Biochemist: The target is NHP2-like protein 1: MSFPLTSPRVTSCFPAGGSFLCPCGTGQETTEAGVMTEADVNPKAYPLADAHLTKKLLDLVQQSCNYKQLRKGANEATKTLNRGISEFIVMAADAEPLEIILHLPLLCEDKNVPYVFVRSKQALGRACGVSRPVIACSVTIKEGSQLKQQIQSIQQSIERLLV

The starting design is an 82-residue minibinder: QYDNIEYASDDELEKYADMFMARAKELAELKRQHPHSEEVRYEAIMIAYYAYELLEKAYKFGNKEAKRKFINLLDVLTDIVF

Modelled complex:
């Protein structure tokens, strides 16, 4: 093998002056001590919200639940995407296995719906108002929503992560 | 156990999706009978890894029906694993 590829979907990266480069020679993450936070997060959990955005996301998820604009669970999230009624999708980066929900990013891209990962399924579950972990949820479209400005702000914040 | 999915062609994708869905439905029944079976959970996780790889191929080939089938499969597997 002459060259490790970092992405299974893309083997030809031709950035014409883009801001990204495939890092070469990255292949070793030492996780022996378990102290490196980047090594603890699956790289497929992209984009990952930082602590500030995570707090805003979880607060908005909780409010969305109170206003009945929240669907909980990966299956419910898939349904909202297929029906075209999702404002954005939140997923948990510590789902095991993560691959079981990775169709959600793909479907979001098909439907032009913002999506983001938070670190903890336990925190997402608490925000959803349930006593169990939640690995994915969907904030849904509602005409006349009292949360419209907060949802738009979050959507903009998520879109900035994708740049 | 499911060899050569790496080399799956576009016209094989729906057959793989149907095969895995049939097995996933059997696993769902087994989970109802044995809710804590680690063997059932482990097999569902293995199928989910294959399903995601094949879903990526369905996107690459532009195979809309295979995409739909693998997304449905992953939904069924989610209920088995979690």

How does it sit on the target?

Structural biologist: All the structures and outcomes here are computed predictions, not experimental measurements. The binder's second helix lays Ile45, Ala48, Tyr49, Tyr52, Leu55 and Tyr59 along a mostly helical stretch of the target, from Pro97 to Asp110. Its third helix meets target Ile100 and His103, and hydrogen-bonds to Asn75 and Thr78 on another target helix.

Biochemist: The first round is L74M. What happens?

Structural biologist: Binder Leu74, on the third helix, rests against target His103. The mutation is predicted to improve binding and becomes the running best. Methionine keeps that contact, and the backbone of binder Asp75 gains a hydrogen bond to target Asn75. A more flexible side chain may let the helix settle.

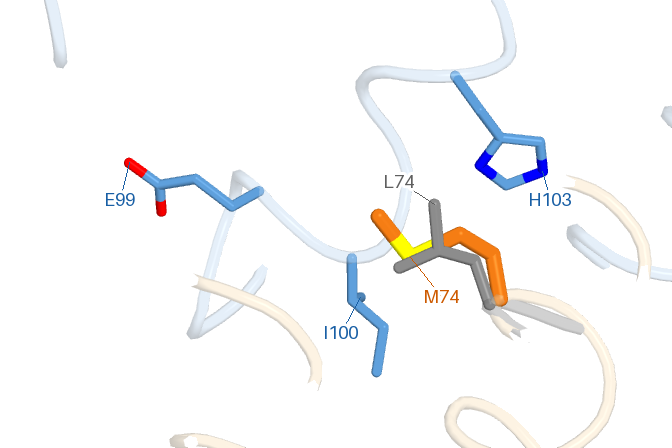
L74M, with the old side chain gray, the new one orange, and target Glu99, Ile100 and His103 blue. Dashes in these pictures mark polar contacts in a single prediction; the text goes by what most predictions agree on, which may be fewer bonds.

Biochemist: What about A48M with M74Y?

Structural biologist: Binder Ala48 touches target Ile100, and Met74 touches target His103. Predicted binding is far weaker, so the pair is dropped. No reliable placement emerges, leaving no contacts to interpret, though two enlarged side chains could crowd the interface.

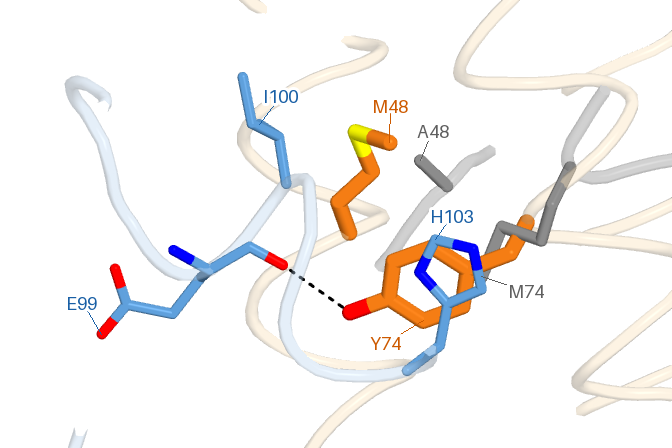
M74Y and A48M, with target Glu99, Ile100 and His103.

Biochemist: And L55I with I71H?

Structural biologist: Binder Leu55 lies against target His103 and Leu106, and Ile71, on the third helix, also meets His103. This variant is predicted to bind far worse. Ile55 only grazes its partners, while His71 contacts target His103 and Leu107. Despite some gains elsewhere, binder Tyr59 loses its hydrogen bond to target Asp110. Looser packing along the second helix may be responsible, but neither mutation is isolated.

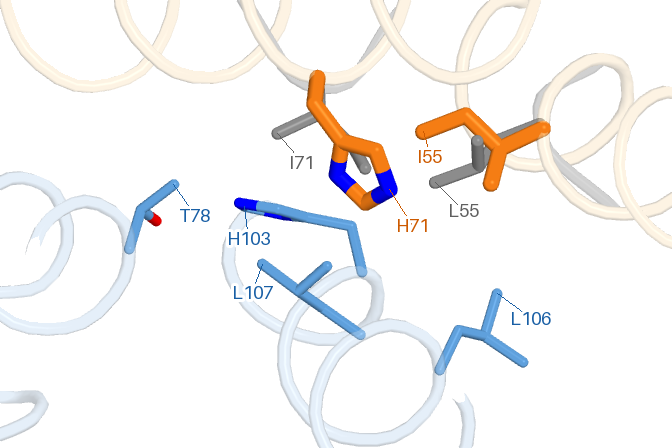
I71H and L55I, with target Thr78, His103, Leu106 and Leu107.

Biochemist: How does L55K with T78W fare?

Structural biologist: Leu55 again starts on target His103 and Leu106, while the binder's own Thr78, on the third helix, brushes target Ala74, Asn75 and Ile100. The modelled interaction gets much weaker. The binder docks differently, with Trp78 against target Lys44, Leu102 and Leu106, and Lys55 scarcely reaching target Ile100. A charge at a hydrophobic contact plus a bulky ring probably cannot fit the original arrangement.

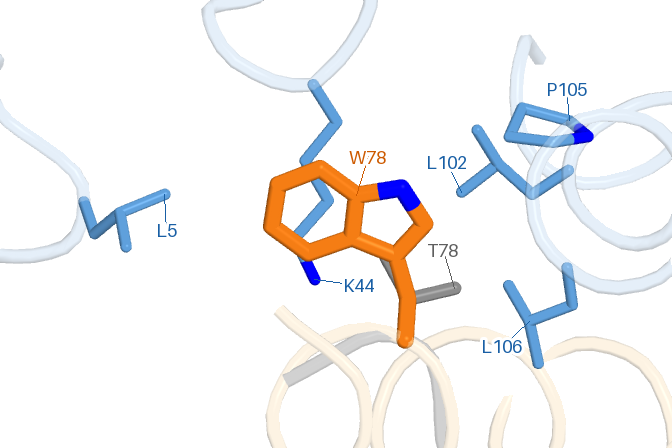
T78W, with the old binder laid onto the new pose, near target Leu5, Lys44, Leu102, Pro105 and Leu106.

Biochemist: What does D75Y do?

Structural biologist: Binder Asp75, on the third helix, contacts target Asn75 and Thr78, hydrogen-bonding to both, the former through backbone. The tyrosine variant is expected to be a much weaker binder. It touches both residues and adds a hydrogen bond to target Lys79, but the binder shifts and loses several second-helix contacts, including the bond to target Asp110. Accommodating a rigid ring may cost more than it gains.

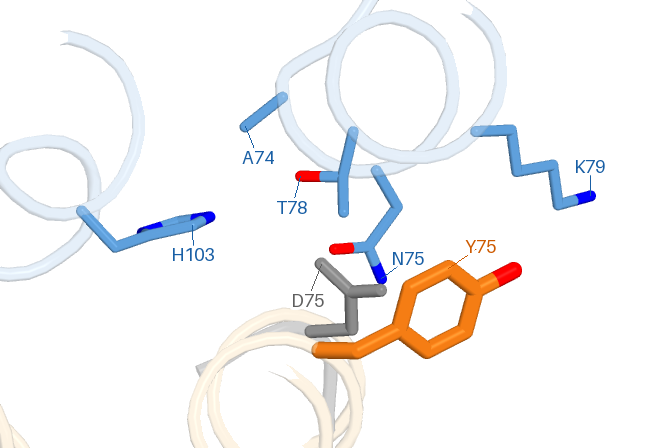
D75Y, with target Ala74, Asn75, Thr78, Lys79 and His103.

Biochemist: And R41W together with V81L?

Structural biologist: Binder Arg41, on the second helix, skims target Glu96, and Val81, on the third, sits against target Ile100. The pair is predicted to impair binding. Trp41 finds no lasting partner, while Leu81 covers target Pro97 and Ile100. The binder moves and its Ala48 leaves Ile100, perhaps displaced by the added bulk, though either mutation could be responsible.

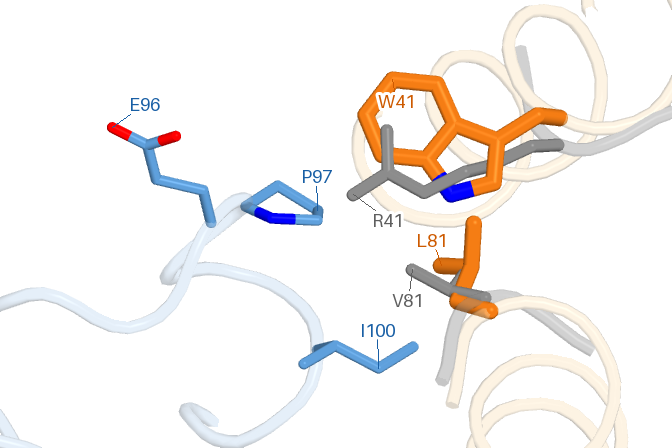
V81L and R41W, with target Glu96, Pro97 and Ile100.

Biochemist: What comes of D75M?

Structural biologist: Binder Asp75 still holds target Asn75 and Thr78 going in. With methionine, predicted binding is far stronger, and this becomes the running best, alongside L74M. Met75 gives up the hydrogen bond to Thr78, keeps the backbone one, and lies across target Asn75, Thr78 and Lys79. The binder shifts, its Met74 meeting target Ile100 as Ala48 and Val81 let go. Tyrosine also reaches Lys79, so the likely advantage is a slim, flexible chain that follows the carbon portions of these polar residues.

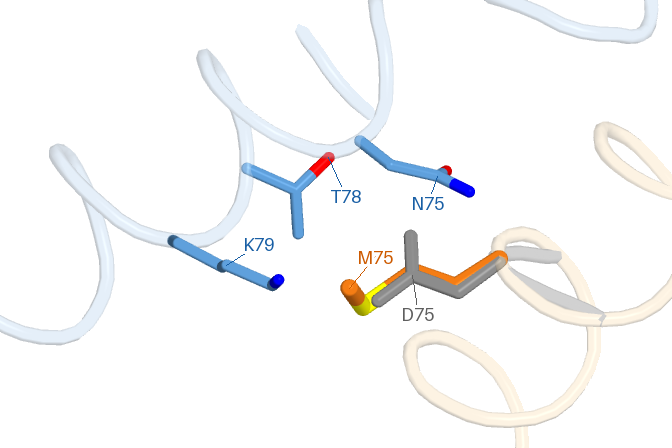
D75M, with the old binder laid onto the new pose, near target Asn75, Thr78 and Lys79.

Biochemist: How about Y42W with L77E?

Structural biologist: Binder Tyr42, on the second helix, has no consistent target contact, and Leu77, on the third, just grazes target Ile100. The modelled interaction gets weaker. Trp42 brushes target Leu21, and Glu77 remains at the edge of Ile100. The binder shifts, losing its Tyr49 contact with target Phe14 and its Lys67 salt bridge to target Asp110. A charge near hydrophobic Ile100 may be unfavorable, but the tryptophan could also contribute.

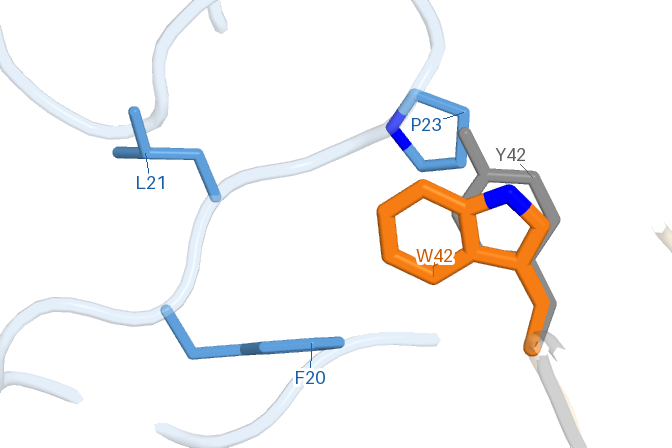
Y42W, with the old binder laid onto the new pose, near target Phe20, Leu21 and Pro23.

Biochemist: What does I45S do?

Structural biologist: Binder Ile45 leans on Pro97 in a target loop. Predicted binding is about the same, so the running best stands. Serine still meets Pro97, suggesting that a large side chain is unnecessary there. The same Phe14 contact and Asp110 salt bridge disappear here too, so they probably don't explain the previous round.

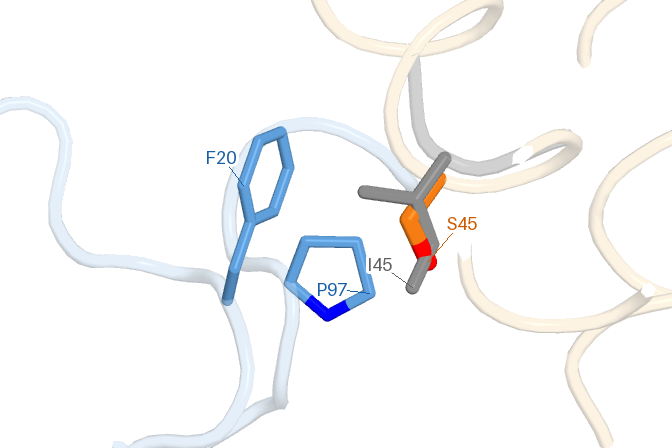
I45S, with target Phe20 and Pro97.

Biochemist: And L77R by itself?

Structural biologist: Binder Leu77 makes only glancing contact with target Ile100. Arginine is predicted to impair binding severely, and the binder has no dependable placement. Contacts can't explain so large an effect. Both variants with a charge here fare poorly, so leucine may support the binder's own helix packing.

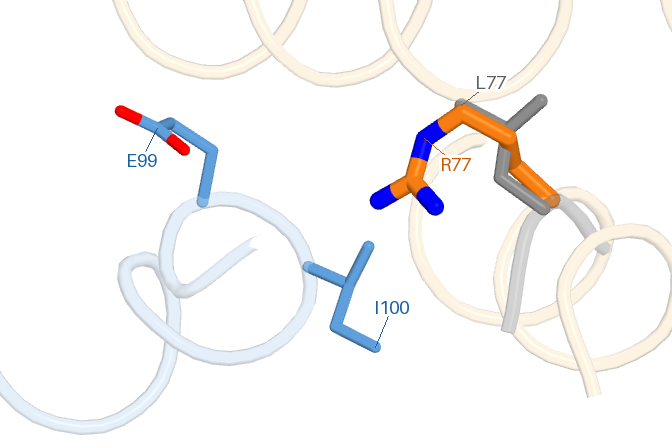
L77R, with target Glu99 and Ile100.

Biochemist: What happens with D3P and M74L?

Structural biologist: Binder Asp3 sits in a loop without steady target contact, and Met74 touches target Ile100 and His103. The pair is predicted to bind better, and both mutations join the running best. Pro3 has no steady partner either, and the restored Leu74 keeps only His103. The binder shifts, its Ala48 and Val81 regaining target Ile100 and its Tyr52 regaining target Glu99. Leucine may suit the neighboring Met75, or proline may stiffen the loop; their effects can't be separated.

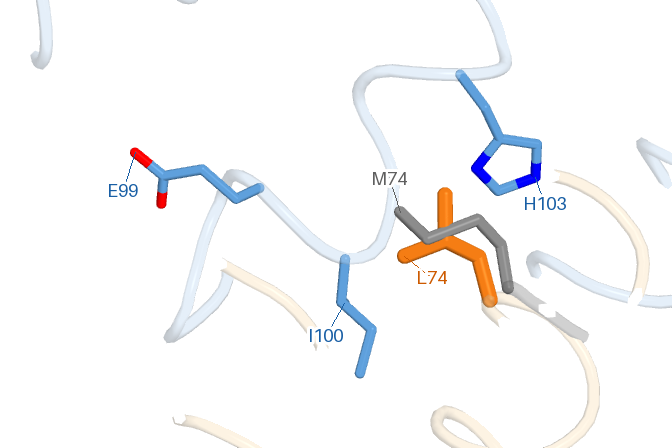
M74L, with target Glu99, Ile100 and His103.

Biochemist: How does M75H compare?

Structural biologist: Binder Met75 spans target Asn75, Thr78 and Lys79. The histidine variant is expected to be a far weaker binder. It adds a hydrogen bond to Asn75 but loses Lys79 as the pose shifts. As with tyrosine, an extra hydrogen bond seems unable to compensate for a ring's poorer fit.

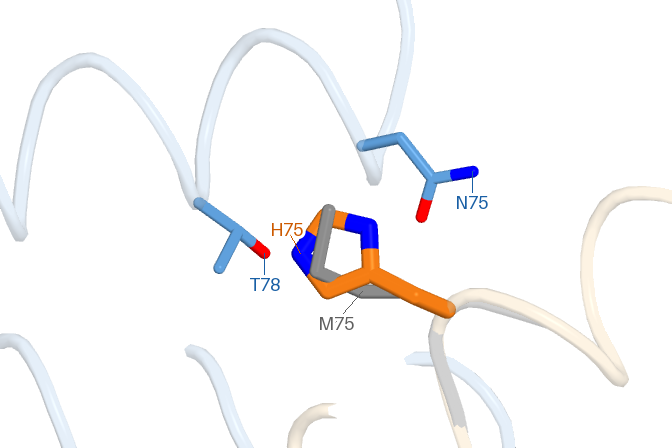
M75H, with the old binder laid onto the new pose, near target Asn75 and Thr78.

Biochemist: And I45S combined with F82Q?

Structural biologist: Binder Ile45 touches target Pro97, and the terminal Phe82 rests on target Ile100 and Ile135. The modelled interaction is essentially unchanged, and neither mutation is kept. Ser45 retains Pro97, while Gln82 hardly reaches Ile135. Binder Ala48 and Tyr49 each lose a contact, and Ile71 gains target Leu107, possibly offsetting the losses.

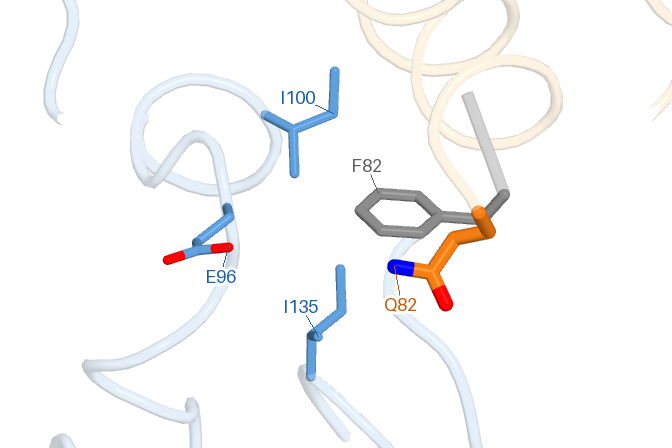
F82Q, with target Glu96, Ile100 and Ile135.

Biochemist: What about F82Q alone?

Structural biologist: Binder Phe82 again starts against target Ile100 and Ile135. Predicted binding stays about level, leaving the running best in place. Gln82 contacts Ile135, but in the shifted pose neither it nor binder Ala48 holds Ile100. The chain's end apparently doesn't need an aromatic ring.

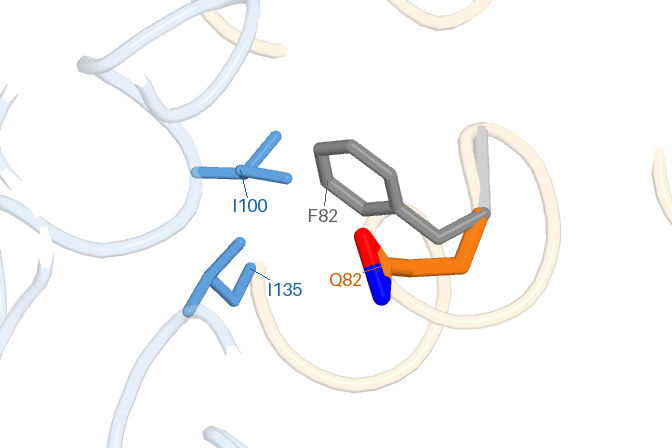
F82Q, with the old binder laid onto the new pose, near target Ile100 and Ile135.

Biochemist: What does Y59R do?

Structural biologist: Binder Tyr59 lies against target Leu106 and Asp110, hydrogen-bonding to the latter. The variant is predicted to bind worse. Arg59 keeps Leu106 and forms a salt bridge with target Glu109, while the binder shifts and its Lys67 pairs with Asp110. Those charge pairs, probably exposed to water, may be worth less than tyrosine's combined packing and hydrogen bond.

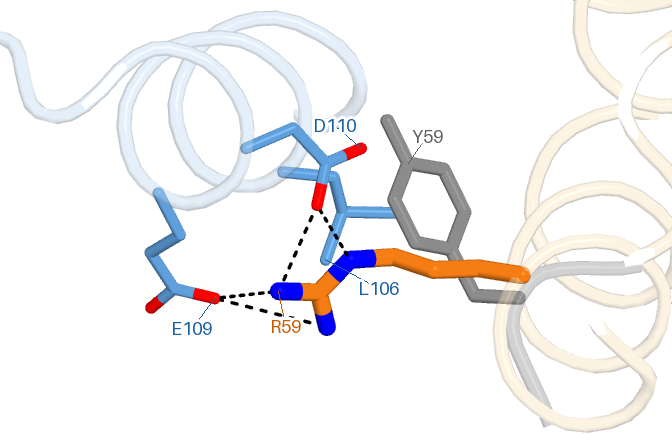
Y59R, with the old binder laid onto the new pose, near target Leu106, Glu109 and Asp110.

Biochemist: Which design ranks highest overall?

Structural biologist: The one from round eleven, expected to be a far stronger binder than the start. With position 74 back to leucine, it differs only by D3P and D75M: QYPNIEYASDDELEKYADMFMARAKELAELKRQHPHSEEVRYEAIMIAYYAYELLEKAYKFGNKEAKRKFINLLMVLTDIVF

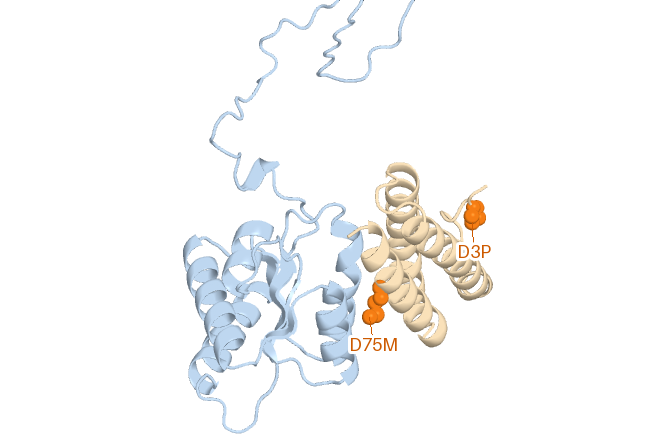
The final complex, with the target pale blue, the binder pale orange, and side chains that differ from the start as orange spheres.

Biochemist: So what does this target want from a binder?

Structural biologist: The predictions favor two helices presenting a largely hydrophobic face to target Ile100, His103 and Leu106. The clearest preference is at binder position 75, where flexible methionine outranks aspartate, tyrosine and histidine against target Asn75, Thr78 and Lys79. They also favor binder Tyr59 over arginine beside target Asp110, and an uncharged Leu77. Keeping binder Ala48 small and Leu55 and Ile71 aliphatic looks sensible, though that rests on paired mutations. Position 74 accepts leucine or methionine, while 45 and 82 tolerate polar replacements. The predictions argue against rings at 75, charges at 77 and probably 55, added bulk at 48 and 74 together, and trading close packing for extra hydrogen bonds or salt bridges.